Mutating a nanobody against S-adenosylmethionine decarboxylase proenzyme

The target is S-adenosylmethionine decarboxylase proenzyme from Thermoplasmatales.

Target sequence: MEVGVGIHIIADFYGVDSELIATTERMYPIIEGAVEYGRLTKISSDYYQFRPKGASGIVLLAESHLSFHTWPEYGLVTLDIYTCGDPKTADDAFAYLVDKLRPTSISTRKIVRGDMIEEAGENQIEEAALH

Starting nanobody, numbered sequentially along the chain: EVQLVESGGGLVQPGRSLTLSCAASGFTSDDLFTGWYRQAPGKQRELVAAIVPGRIIYADSVKGRFTISRDNAKNSIYLQMNSLRPEDTALYYCAKLAIVGQTATTYDYYMYWGQGTQVTVSS

Every structure described here, and every gain, loss or lack of change, is a computational estimate rather than a measurement.

Round 1. L97I, in the nanobody's CDR3, is computed to be highly unfavorable. Leucine rests against I106 on a target strand, whereas the isoleucine variant cannot be placed reliably on the target. The two side chains are equal in size, so branching closer to the backbone may be the difficulty. The starting design remains the current lead.

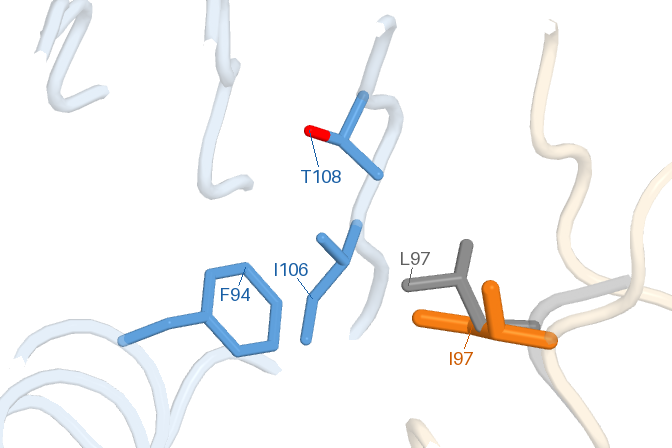
L97I is shown with the old side chain in gray, the new one in orange, and target residues F94, I106 and T108 in blue. Throughout, dashed lines are the polar contacts of just the one model drawn; a bond that most other predictions lack is treated as absent in the text.

Round 2. With Y107F in CDR3, the modelled interaction is essentially unchanged, and the mutation is not kept. Both residues form a backbone hydrogen bond with target K110, and phenylalanine also packs against it. A bond between backbones needs no side-chain hydroxyl, which may explain the tolerance.

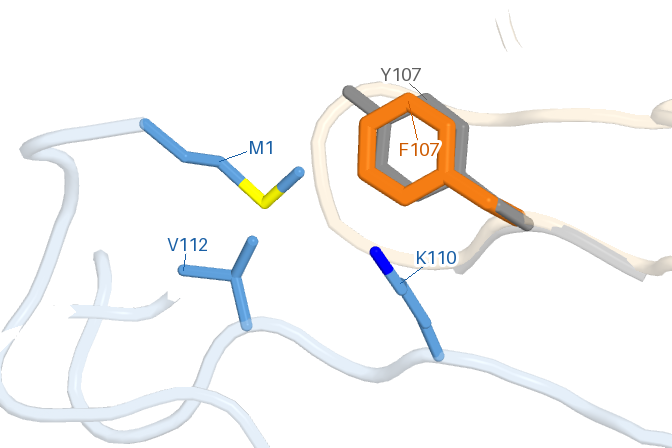
Y107F is shown with target M1, K110 and V112.

Round 3. I57V, in CDR2, is expected to reduce affinity. Isoleucine lies against target V98, D99 and R102, where a helix gives way to a loop. Valine, one carbon smaller, reaches only the last two, suggesting that the hydrophobic contact with V98 matters. Isoleucine stays.

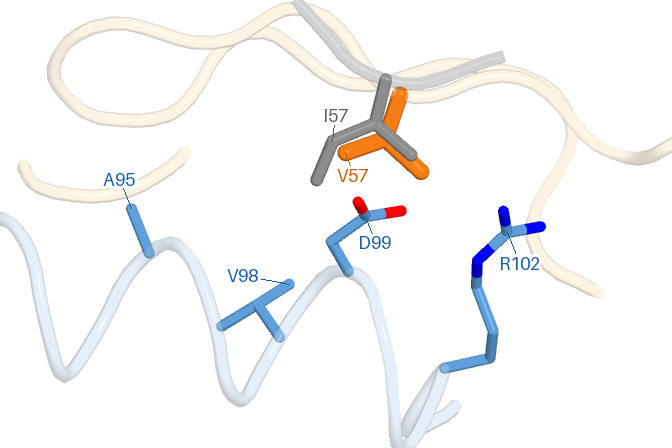
I57V appears beside target V98, D99 and R102.

Round 4. M111Q in CDR3 makes the modelled interaction weaker. Methionine packs against target S105 and I106; glutamine keeps the first contact and trades the second for a hydrogen bond to the I106 backbone. Binder F33, G54 and Y107 also gain contacts, but these apparently do not make up for the methionine, which is retained.

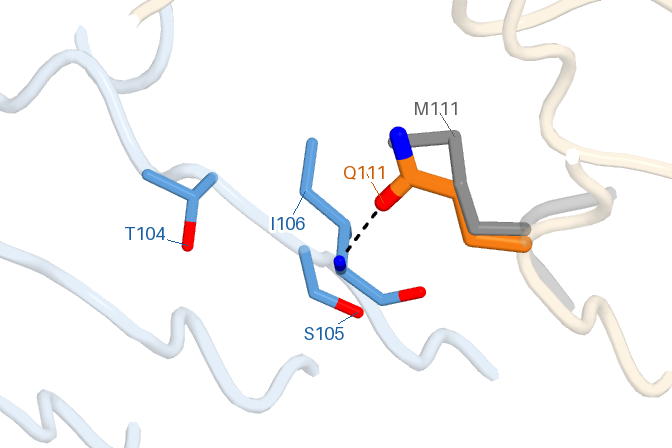
M111Q is drawn with target T104, S105 and I106.

Round 5. I57W+D108W, spanning CDR2 and CDR3, is computed to be strongly unfavorable and is dropped. In the current lead, I57 sits against target V98, D99 and R102, while D108 forms a salt bridge with target R109. The variant yields no dependable binding arrangement. Crowding or the loss of charge could be responsible, but the two mutations cannot be judged separately.

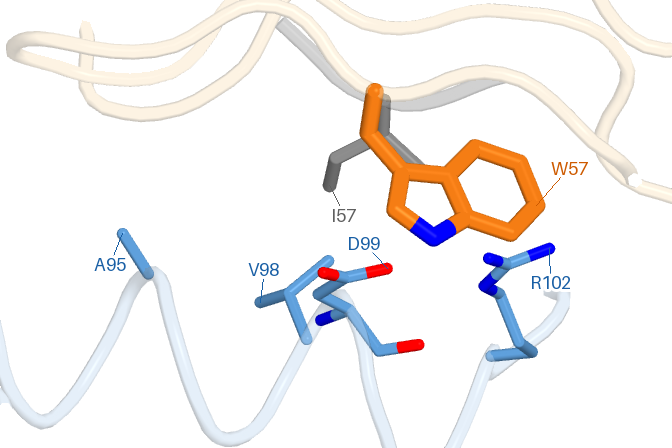
I57W is overlaid on the earlier design's pose, near target V98, D99 and R102.

Round 6. R55K, in CDR2, is expected to enhance affinity. Arginine forms a salt bridge with target D99 and a hydrogen bond with target Y37, but also lies near the positive charge of target K100. Lysine keeps the packing and salt bridge with D99, while both the hydrogen bond and the close approach to K100 disappear. Reduced repulsion plausibly outweighs the lost bond. This variant becomes the current lead.

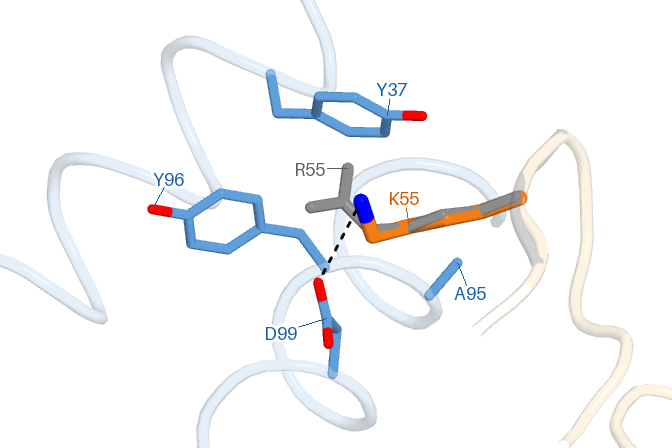
R55K is shown among target Y37, A95, Y96 and D99.

Round 7. With M111L in CDR3, the modelled interaction gets much weaker. Leucine still touches target S105, but a backbone hydrogen bond replaces the packing against target I106. Elsewhere, binder G54 gains a hydrogen bond to target Y37, and binder Y58 loses its bond to target R102. Together with round 4, this suggests a preference for a side chain that is both nonpolar and unbranched. Methionine stays.

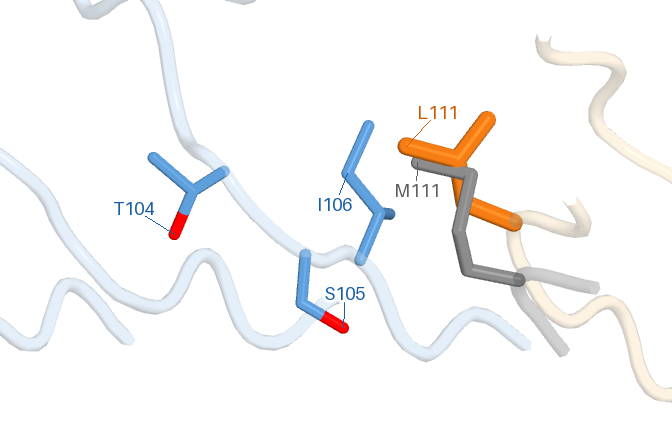
M111L appears alongside target T104, S105 and I106.

Round 8. I57Y, in CDR2, is expected to reduce affinity sharply and is set aside. Isoleucine fits against target V98, D99 and R102, but with tyrosine the position of the nanobody becomes uncertain. An aromatic ring is probably too bulky here, a reading consistent with the tryptophan in round 5.

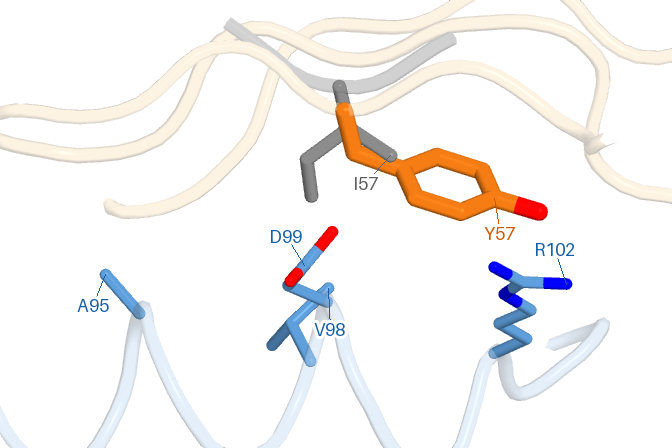
I57Y is drawn near target A95, V98, D99 and R102.

Round 9. P53W+A104Y, in CDR2 and CDR3, is computed to be unfavorable. Proline touches target D91 and A95, and tryptophan only D91. Tyrosine reaches target D115, where alanine has no steady partner. Binder V52 gains target F94, but binder K55 loses its salt bridge, and binder L32 and I57 lose target K110 and R102, respectively. These losses may outweigh the gains, though neither mutation can be singled out. Both are discarded.

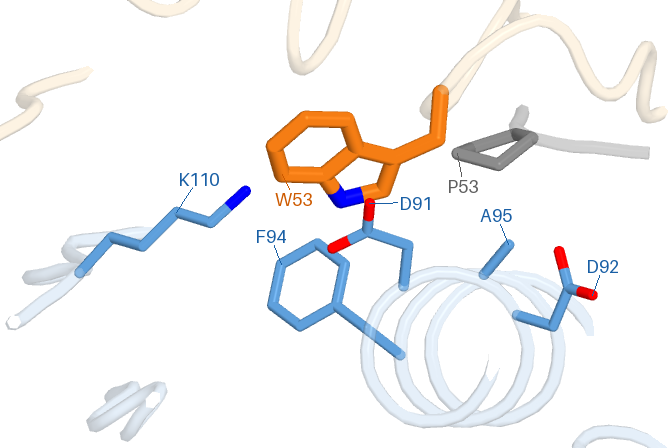
P53W is shown with target D91, F94, A95 and K110.

Round 10. G54L in CDR2 leaves the modelled interaction far weaker. Glycine only grazes target Y37, and the leucine variant has no reliably predicted placement. The loop may need glycine's backbone flexibility, or there may be no room for a large side chain. Glycine is retained.

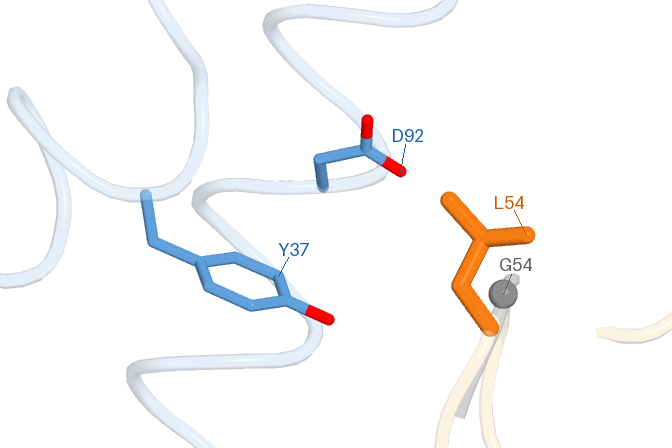
G54L appears next to target Y37 and D92.

Round 11. P53Y+Y107I, in CDR2 and CDR3, is computed to be favorable. At position 53, tyrosine keeps the contact with target D91, exchanges A95 for F94 and hydrogen-bonds to target K110. At position 107, isoleucine preserves the contact with target M1 and the backbone bond to K110, but no longer packs against that lysine. Binder V52 gains target F94 and V98, binder A104 gains a backbone bond with target E2, and binder L32 loses target K110. Fuller coverage of the helix may help, but the credit belongs to the pair, and both mutations join the current lead.

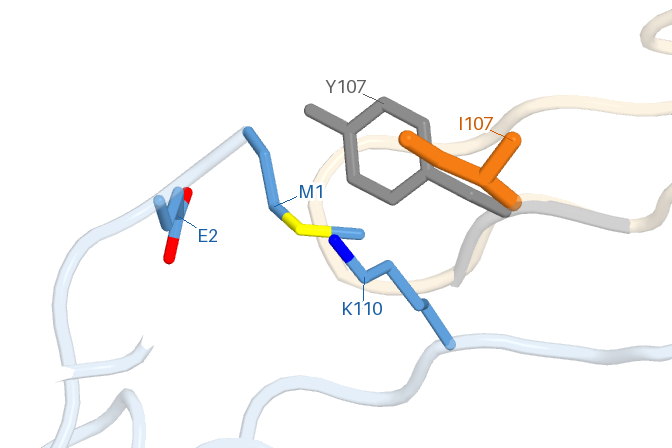
Y107I is drawn with target M1, E2 and K110.

Round 12. T105Y, in CDR3, is expected to leave affinity about the same and is not adopted. Tyrosine gives up threonine's packing against target V112 and D115 while keeping the backbone hydrogen bond with V112. The main chain seems to matter more here than the side chain.

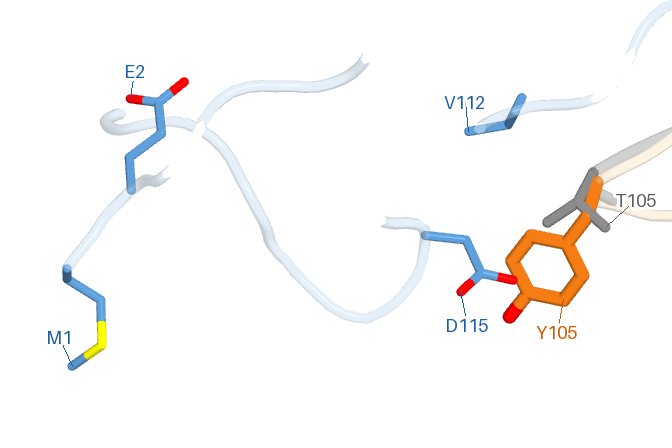
T105Y is shown near target M1, E2, V112 and D115.

Round 13. L97W in CDR3 makes the modelled interaction much weaker. Tryptophan contacts target F94 and T108 in place of leucine's partner, I106. Meanwhile binder L32 loses target F94, and binder Y109 loses target K110. The large ring appears to disturb its neighbors; with round 1, this points to a site suited to leucine's particular shape. Leucine stays.

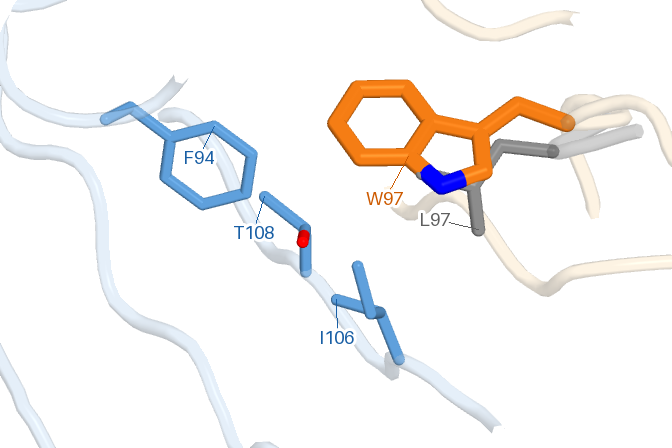
L97W appears with target F94, I106 and T108.

Round 14. Y53R+D108Q, in CDR2 and CDR3, is expected to reduce affinity greatly. Arginine forms a salt bridge with target D91, but loses tyrosine's contact with target F94 and puts a positive charge beside target K110, formerly a hydrogen-bond partner. Glutamine touches target S107 and lacks aspartate's salt bridge with target R109. The nanobody also sits differently on the target. Either change in charge could contribute, and neither is kept.

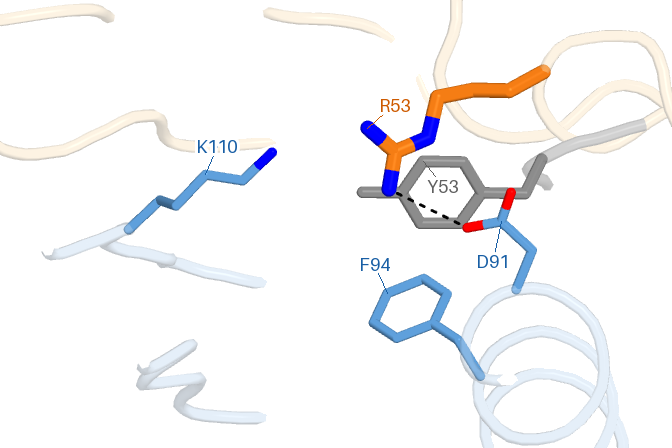
Y53R is drawn beside target D91, F94 and K110.

Round 15. A98G, in CDR3, is computed to be very unfavorable and is rejected. Alanine has no stable contact with the target, yet the glycine variant gives no trustworthy complex. The contacts do not explain this; added flexibility in the loop is one possibility.

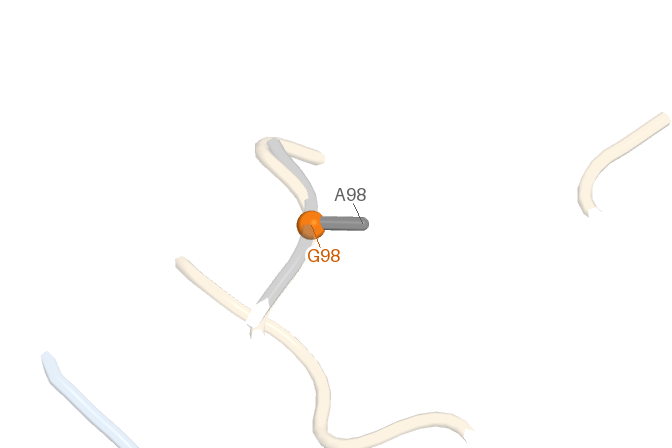
A98G is overlaid on the earlier design's pose, with no target residue close enough to draw.

Round 16. With L32A in CDR1, the modelled interaction gets stronger. Leucine packs against target F94, which alanine hardly reaches. Binder K55 gains a contact with target Y96, while binder Y109 loses one with target K110. The contacts offer no clear explanation, although a smaller side chain may let the neighboring loop settle against the helix. L32A is carried forward.

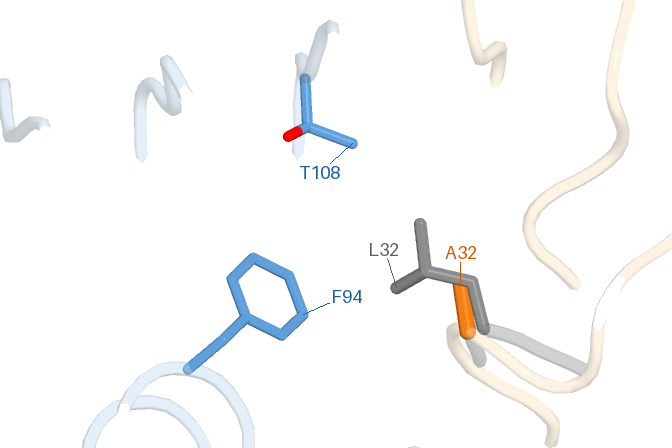
L32A is shown with target F94 and T108.

Round 17. Q102L, in CDR3, is expected to reduce affinity. Neither residue touches the target consistently, but binder L47 loses target R102, and binder K55 loses its packing against target Y96 and D99. The effect is presumably indirect, perhaps through the shape of the loop. The current lead stands.

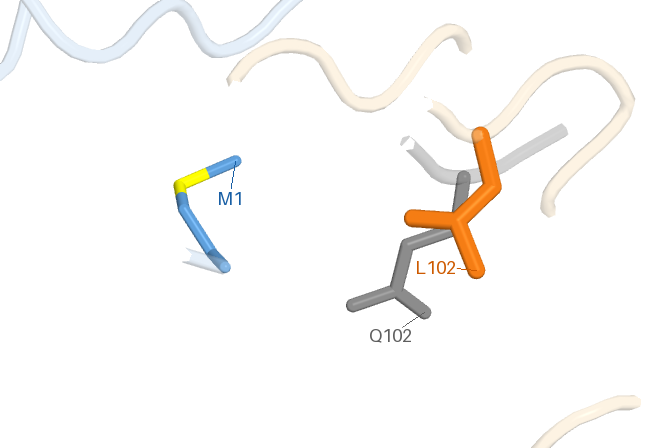
Q102L appears with target M1.

Round 18. V52I+Y58L, both in CDR2, is computed to be strongly unfavorable and is not kept. Isoleucine touches target F94, A95 and V98 just as valine does, and leucine preserves tyrosine's backbone hydrogen bond to target R102. Only the packing of binder D108 against target R109 is lost. The contacts do not account for so large a drop or show which mutation causes it.

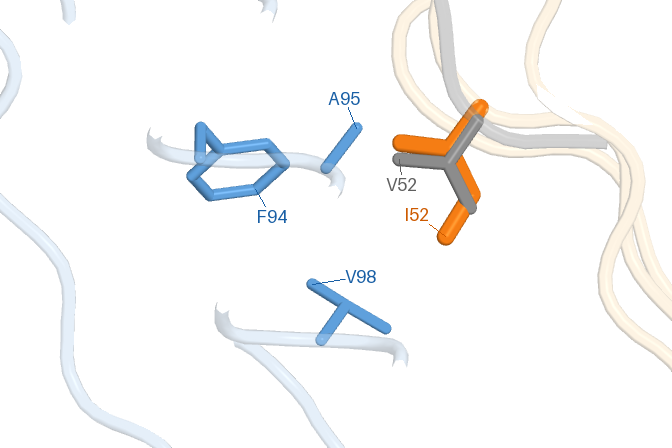
V52I is drawn against target F94, A95 and V98.

The best design overall is the lead from round 16, carrying L32A+P53Y+R55K+Y107I. Its interface is predicted with confidence, and its modelled interaction is much stronger than that of the starting nanobody.

Final sequence: EVQLVESGGGLVQPGRSLTLSCAASGFTSDDAFTGWYRQAPGKQRELVAAIVYGKIIYADSVKGRFTISRDNAKNSIYLQMNSLRPEDTALYYCAKLAIVGQTATTIDYYMYWGQGTQVTVSS

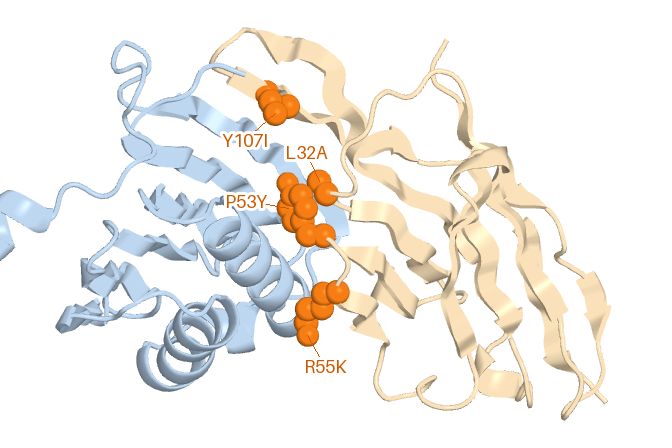
The whole final complex is shown with the target in pale blue, the binder in pale orange and the side chains that differ from the start as orange spheres.

The predictions favor a binder that covers both the target's helical face from D91 to D99 and its strand from T104 to V112. On the helix, they favor compact hydrophobic residues at binder positions 52 and 57, supported by binder F33, with isoleucine preferred at 57 over smaller or aromatic replacements. Lysine at binder position 55 pairs with target D99 without approaching target K100. Tyrosine at binder position 53 links the helix to target K110, although its benefit is seen only together with Y107I. Alanine is preferred to leucine at binder position 32.

Along the strand, binder positions 105, 107 and 109 supply backbone hydrogen bonds, and the first two tolerate some change of side chain. The predictions are stricter about binder L97 and M111, where even similar hydrophobic residues fare poorly. Binder D108 appears worth keeping opposite target R109, though it is only ever replaced in double mutants. Between helix and strand, binder Y37, L47, Y58 and W113 hold target residues R102 to T104.

The changes to avoid, on these predictions, are added bulk at binder positions 54, 57 and 97, and probably positive charge close to target K100 or K110. Binder G54, A98 and Q102 are also favored over the replacements tried, even though they make little or no contact with the target.